An arginine on a strand of the target, the antibiotic biosynthesis monooxygenase from Actinomadura, lay where the first and third complementarity-determining regions (CDRs) of a 116-residue nanobody met. All structures and binding effects described here were predicted by computation, and none was measured.

Target sequence: MQKINIVRYQARPERADENQRLIEDVMAELGRDDPGGVRYAAFRLDGDTFLHIVVSEDGRDVLPSVPAFQEFQRELGDRLVPGTLSRTPAAQVGAYGFAAAEAAATAG

Starting nanobody sequence: QLQLVESGGGLVQAGGSMRLSCAASGSIAGYLMGWHRQAPGKQRELVAAIFGSQTIYDDSVKGRFTISRDNTKNTVYLQMNSLKVEDTAVYYCARANGLVSSFDYWGQGTQVTVSS

Predicted starting complex, target first:
């Protein structure tokens, strides 16, 4: 049984670029190691706001074993604007083209 | 295996207060800890969660409920004030490995009943 969580928060302006870089490191490590058991997308919205969509298969949690994810979580609470954090369970009603977009590499 | 045991539930009059406790058999430091509730005929819903210094509250409880924790006692608390009949539910303590991780350890629940 998969579980889906949507997490949204505003990063402090002086920490937002760091937050993005840490997320990019997570995605790069997941892409290299391809551990399975998780689907994960993250977006940066206007106002230094971040949205995470995390799908975990069978309730297993792969992310805590990923070193880059451990670095992202370190001091995460200090990077957030108080009162802006929300976390909502969700059901997937569809997806199209996400994997193809994530597979596109940034030109070197 | 991590065990989570809730206590402090019971019967309370509307407008009253109640404090729930969740004792963990292992460390809660560095984890996302949460209180969920499930009313009869409804899905389980997140009431409050705490991660480091950050807290999350469902809109229906903001200003009335306060989540807190004591990492040295591996205990999470939910202070519930200005209780309403619609707060009646079984309250569950839960742990997730991080802010974006699913809750994967659950207590057995404690009943909270708010009478008019």
């Amino acid at each position: 049984m998969q579980k889906i969580n949507i997490v949204r928060y505003q990063a402090r302006p002086e920490r937002a670029d760091e937050n993005q870089r840490l997320i990019e490191d997570v995605m790069a490590e997941l892409g290299r190691d391809d551990p399975g058991g998780v689907r994960y997308a993250a977006f940066r919205l206007d106002g230094d706001t971040f949205l995470h969509i995390v799908v975990s298969e069978d309730g297993r949690d792969v992310l805590p074993s990923v070193p880059a994810f451990q670095e992202f979580q370190r001091e995460l609470g200090d990077r957030l604007v108080p009162g802006t954090l929300s976390r909502t369970p969700a059901a997937q009603v569809g997806a199209y083209g996400f994997a193809a977009a994530e597979a596109a590499a940034t030109a070197g | 295996q991590l065990q989570l045991v809730e206590s402090g539930g019971g019967l309370v009059q509307a407008g009253g207060s109640m404090r729930l406790s969740c004792a963990a058999s292992g460390s809660i430091a560095g984890y996302l800890m949460g209180w969920h509730r499930q009313a009869p005929g409804k899905q389980r819903e997140l009431v409050a969660a705490i991660f480091g210094s950050q807290t999350i509250y469902d809109d229906s409880v903001k200003g009335r409920f306060t989540i807190s924790r004591d990492n040295t006692k591996n205990t999470v608390y939910l202070q519930m004030n200005s209780l309403k009949v619609e707060d009646t539910a079984v309250y569950y303590c839960a742990r997730a490995n991080g802010l974006v991780s699913s809750f994967d350890y659950w207590g057995q629940g404690t009943q909270v009943t708010v009478s008019s």

With each chain numbered sequentially, not by an antibody scheme, that arginine was R87. The binder's CDR3 reached from it across target strands bearing V7, H52 and V54 to the helical residues P64, F69 and Q73, while CDR2 lay along the target from L76 to S86. Each step made one mutation in the best design so far, termed the reference.

The first step, V100L, altered a CDR3 valine that rested against target V7, H52, V54 and F69. The prediction flagged a large affinity gain, and the variant became the reference. Leucine kept those neighbours and also reached target Y40 and L63, suggesting that it filled a largely hydrophobic pocket more completely.

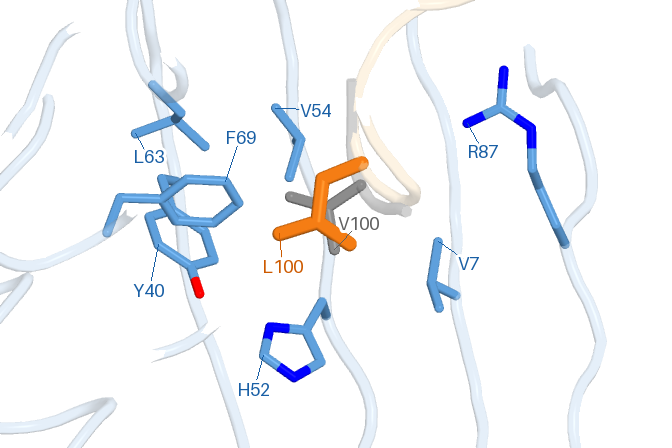
V100L, with the old side chain in gray, the new one in orange, and target V7, Y40, H52, V54, L63, F69 and R87 in blue. In every panel, a dashed line is a polar contact in that particular model; the text follows the consensus of the predictions, so the two can differ.

In CDR1, L32E placed an acid where leucine had leaned on target R87. Predicted binding went down relative to the reference, so leucine stayed. The glutamate formed a salt bridge with R87, and binder F103 also came against the arginine. These contacts did not explain the loss, although the cost of desolvating a carboxylate may have contributed.

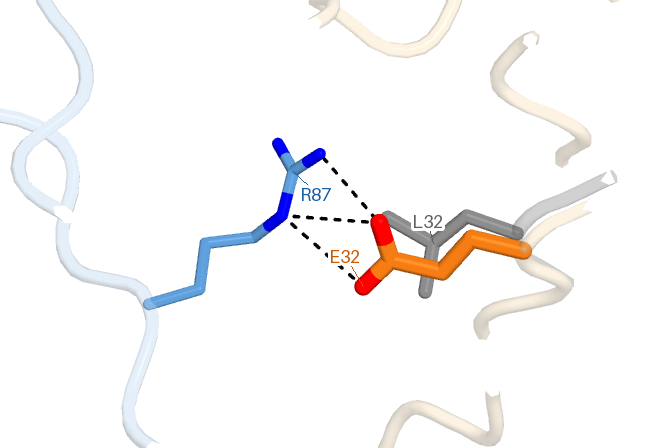
L32E beside target R87.

S102D replaced a CDR3 serine that was hydrogen-bonded to N5 on a target strand. Once it was introduced, the modelled binder was neither tighter nor weaker, and the reference stood. Aspartate kept the bond and touched target K3, but proximity to the lysine apparently brought no net benefit.

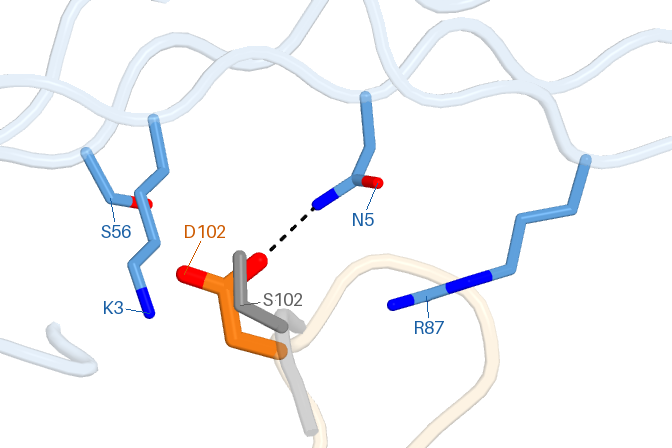
S102D with target K3, N5, S56 and R87.

At the same position, S102G removed the side chain that bonded to target N5. Computed binding was impaired, and the mutation was dropped. Glycine lost the bond and only grazed target R87. Together with the aspartate result, this suggested that a polar partner for N5 was useful, though added loop flexibility could also have mattered.

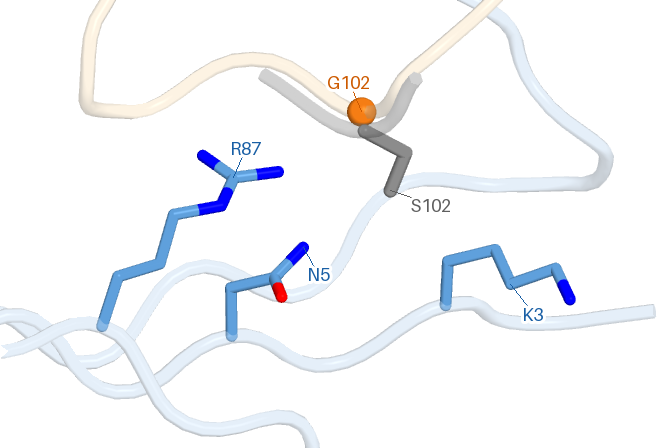
S102G with target K3, N5 and R87.

F51H exchanged a CDR2 phenylalanine lying against the helical target residues Q73 and L76. A large affinity loss was predicted, and phenylalanine was retained. Histidine made no lasting contact with the target, and binder L99 drew away from target V7. The smaller, more polar ring was probably a poor match for the nonpolar surface of L76.

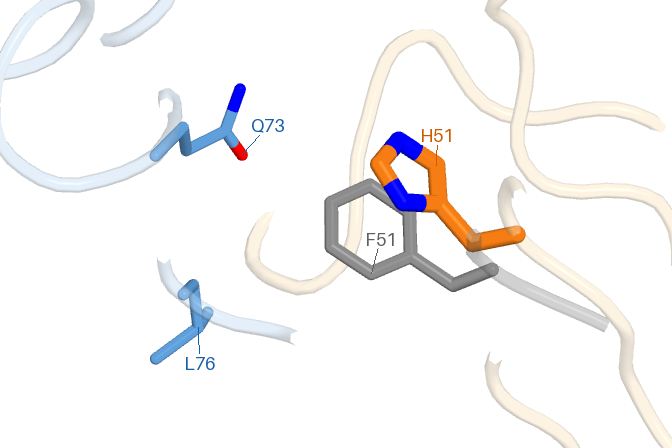
F51H near target Q73 and L76.

The neighbouring mutation G52S added a side chain to a CDR2 glycine that had no persistent contact with the target. Predicted binding rose, and G52S joined V100L in the reference. The serine merely brushed target G77, too little to account for the gain; it may instead have steadied the loop.

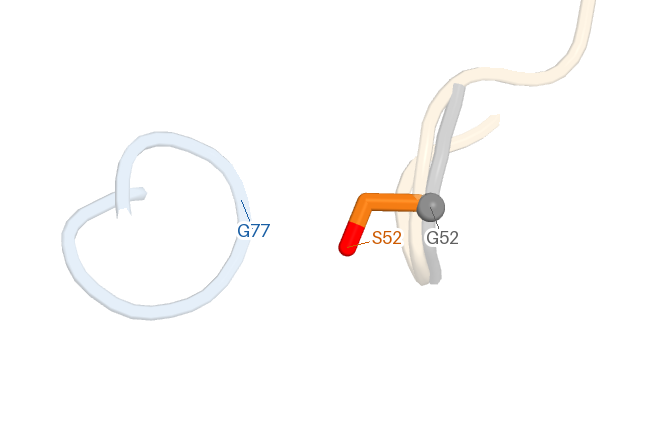
G52S next to target G77.

L99Y changed a CDR3 leucine that nestled among target V7, L76 and L85, its backbone hydrogen-bonded to target Q73 and R87. With tyrosine in place, the nanobody was predicted to be a far weaker binder, and the reference was kept. The backbone bonds survived, but the V7 contact did not, and binder L32, F51 and Q54 parted from target R87, L76 and L80, respectively. A salt bridge from binder D104 to target K3 and a contact between binder F103 and target R87 did not compensate. The bulky phenol seemed to have unseated the surrounding interface.

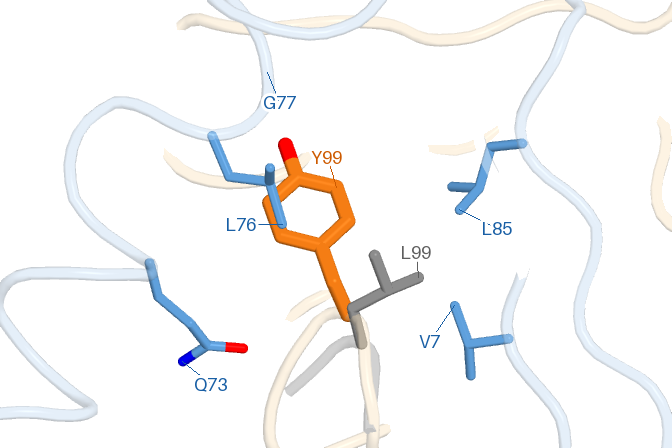
L99Y among target V7, Q73, L76, G77 and L85.

N97S shortened a CDR3 asparagine that hydrogen-bonded to target D61 and rested on target P64. Binding was preserved in the model, leaving the reference unchanged. Serine reproduced both interactions, which plausibly made it an even exchange, although binder S102 lost touch with target K3.

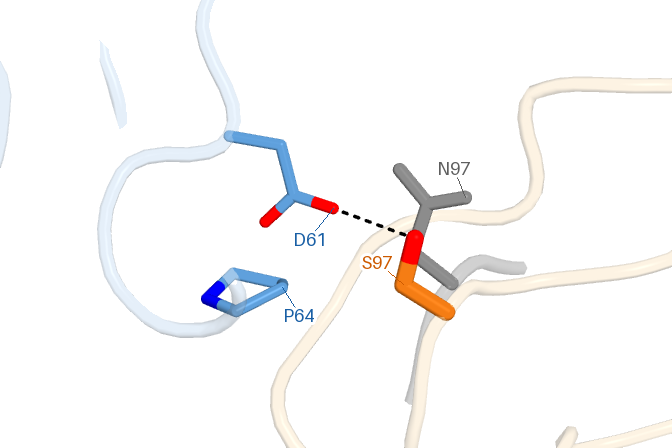
N97S with target D61 and P64.

In CDR2, Q54V replaced a glutamine that lay against target G77 and L80 and hydrogen-bonded to the G77 backbone. The calculation flagged a large loss of affinity, so glutamine remained. Valine touched target G77, L80 and L85 but could not supply the bond, while binder F51 and I56 separated from target L76 and S86, respectively. The amide had probably helped to hold CDR2 in position.

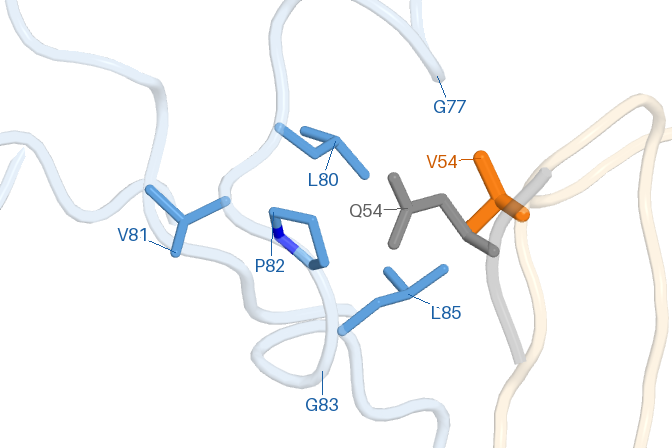
Q54V with target G77, L80, V81, P82, G83 and L85.

S101D altered a CDR3 serine that hydrogen-bonded to target D61 and, through its backbone, to target R87. Predicted binding was flat against the reference, and the mutation was not adopted. Aspartate kept the backbone bond and met target P64 and F69, but sat close to the like charge of D61. Nearby bonds were redistributed: binder N97 lost its bond to D61 while the backbone of binder S102 gained one, and the backbone bond to target Q73 passed from binder L99 to N97. Gains and losses appeared to cancel.

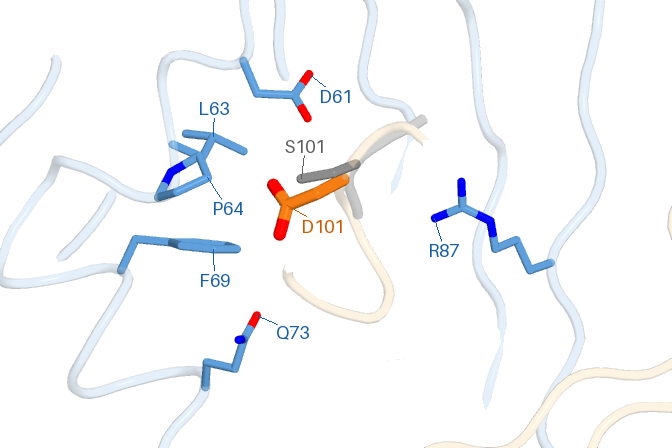
S101D with target D61, L63, P64, F69, Q73 and R87.

N97H put an imidazole in place of the amide that engaged target D61 and P64. The nanobody became neither a tighter nor a weaker binder in the prediction, and asparagine stayed. Histidine retained P64, gave up D61 and took over the backbone bond to target Q73 from binder L99. The D61 bond thus seemed dispensable or replaceable.

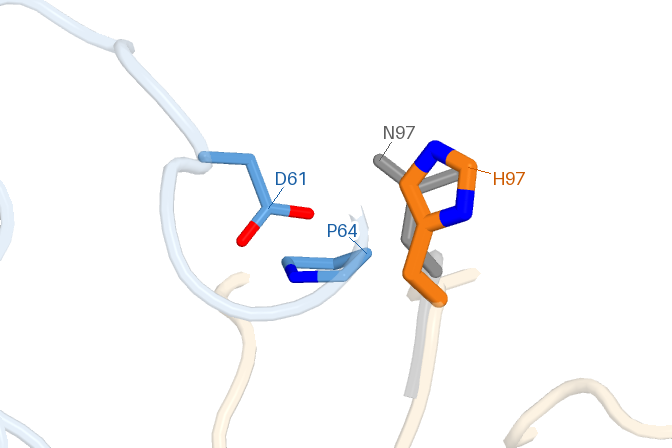
N97H beside target D61 and P64.

N97Y brought a larger ring to the same site by target D61 and P64. Expected binding was preserved, with no change of reference. Tyrosine spread across target P64, F69 and Q73 and bonded to Q73 through its backbone. The added surface may have been offset elsewhere, since binder L99 lost its V7 contact and Q73 bond, and binder I56 left target S86.

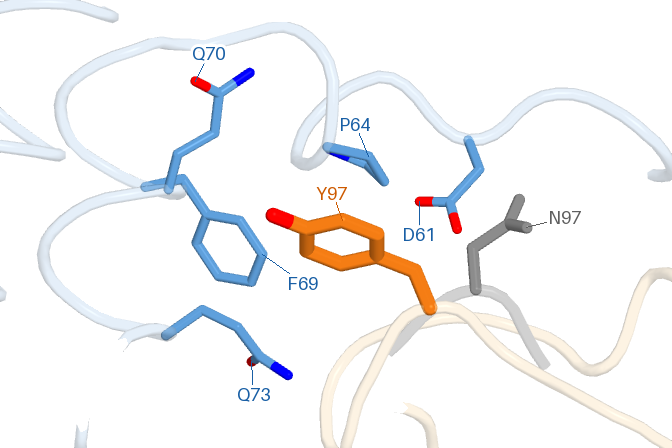
N97Y with target D61, P64, F69, Q70 and Q73.

S101W substituted tryptophan for the serine bonded to target D61 and R87. The prediction pointed to a large affinity loss, and the variant was set aside. Tryptophan kept bonds to both and contacted target V38, V54, S56, D61, L63 and P64, yet binder F51, Q54 and S102 no longer rested against target Q73, G77 and K3, respectively. Because aspartate had been tolerated, bulk was the likelier problem, with the indole perhaps shifting the rest of the binder.

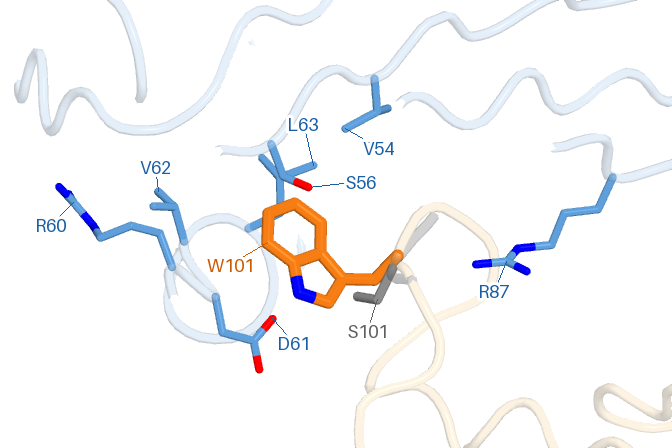
S101W with target V54, S56, R60, D61, V62, L63 and R87.

N97R introduced a positive charge where asparagine met target D61 and P64. Computed binding stayed level with the reference, which was retained. Arginine kept only the P64 contact and formed no salt bridge with D61. As with serine, histidine and tyrosine, the identity of this side chain appeared to matter little.

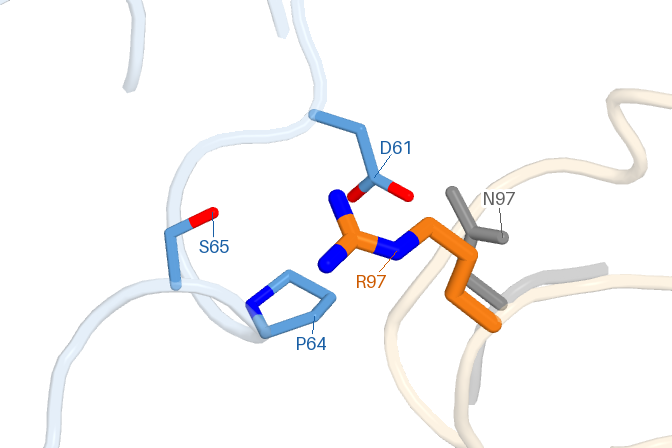
N97R near target D61, P64 and S65.

G98S modified a CDR3 glycine in only glancing contact with target Q73 and R87. Once serine was introduced, the nanobody was predicted to bind more tightly, and the mutation was carried forward. The serine settled against target F69, while binder S102 lost contact with target K3. The new contact, a less flexible backbone ahead of binder L99 and L100, or both could have been responsible.

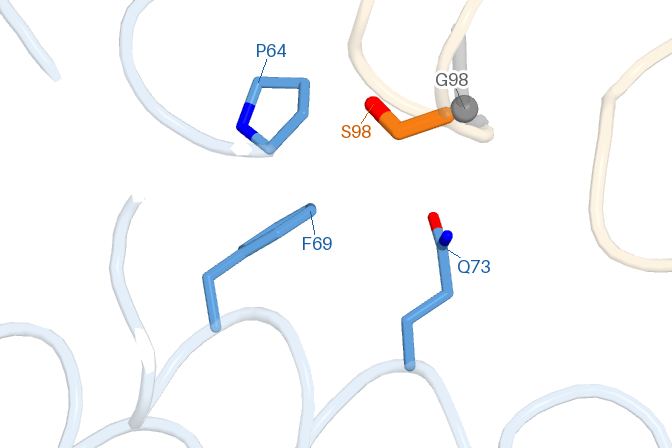
G98S with target P64, F69 and Q73.

L99Y was then made in this reference, where the leucine still lay among target V7, L76 and L85 with backbone bonds to target Q73 and R87. Predicted binding was severely impaired, and leucine was kept. This time tyrosine held all those interactions and added target Y9, and binder I56 reached target R87, but binder L100 lost target L63. The contacts alone did not explain so large a loss, though its recurrence suggested that tyrosine was too large or too polar for the site.

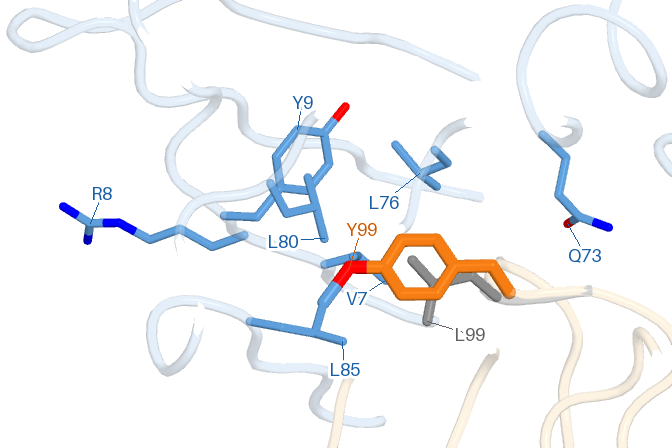
L99Y with target V7, R8, Y9, Q73, L76, L80 and L85.

The best design of the series was G52S+G98S+V100L, which had a confidently modelled interface and was predicted to bind far better than the starting nanobody.

Final nanobody sequence: QLQLVESGGGLVQAGGSMRLSCAASGSIAGYLMGWHRQAPGKQRELVAAIFSSQTIYDDSVKGRFTISRDNTKNTVYLQMNSLKVEDTAVYYCARANSLLSSFDYWGQGTQVTVSS

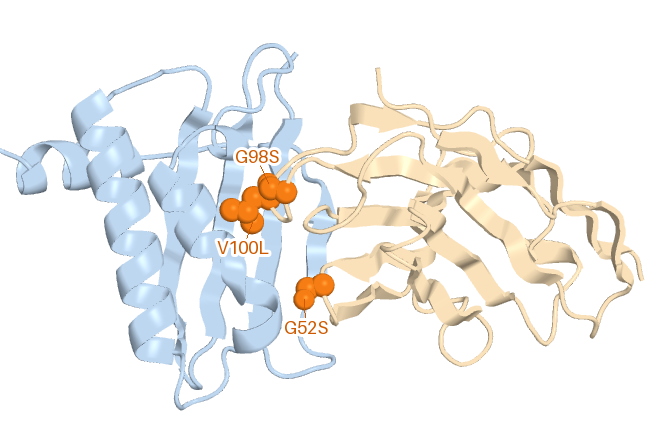
The final complex, with the target in pale blue, the binder in pale orange and the side chains that differ from the start as orange spheres.

Overall, the predictions favoured a binder that presented leucines at CDR3 positions 99 and 100, the first against target V7, L76 and L85 and the second reaching target Y40 and L63. In CDR2, they favoured phenylalanine at 51 against target L76 and glutamine at 54 bonded to the backbone of target G77. Serine was preferred to glycine at binder positions 52 and 98, position 101 suited a small polar residue, and position 102 a side chain able to hydrogen-bond to target N5. Binder position 97 accepted every replacement tried without benefiting from any.

The changes to avoid in the binder were large aromatics at 99 and 101, histidine at 51, loss of the hydrogen-bonding side chains at 54 and 102, and glutamate in place of the leucine at 32, despite its salt bridge with target R87. In these predictions, well-fitted hydrophobic side chains supported by specific hydrogen bonds served better than added charge or sheer contact area.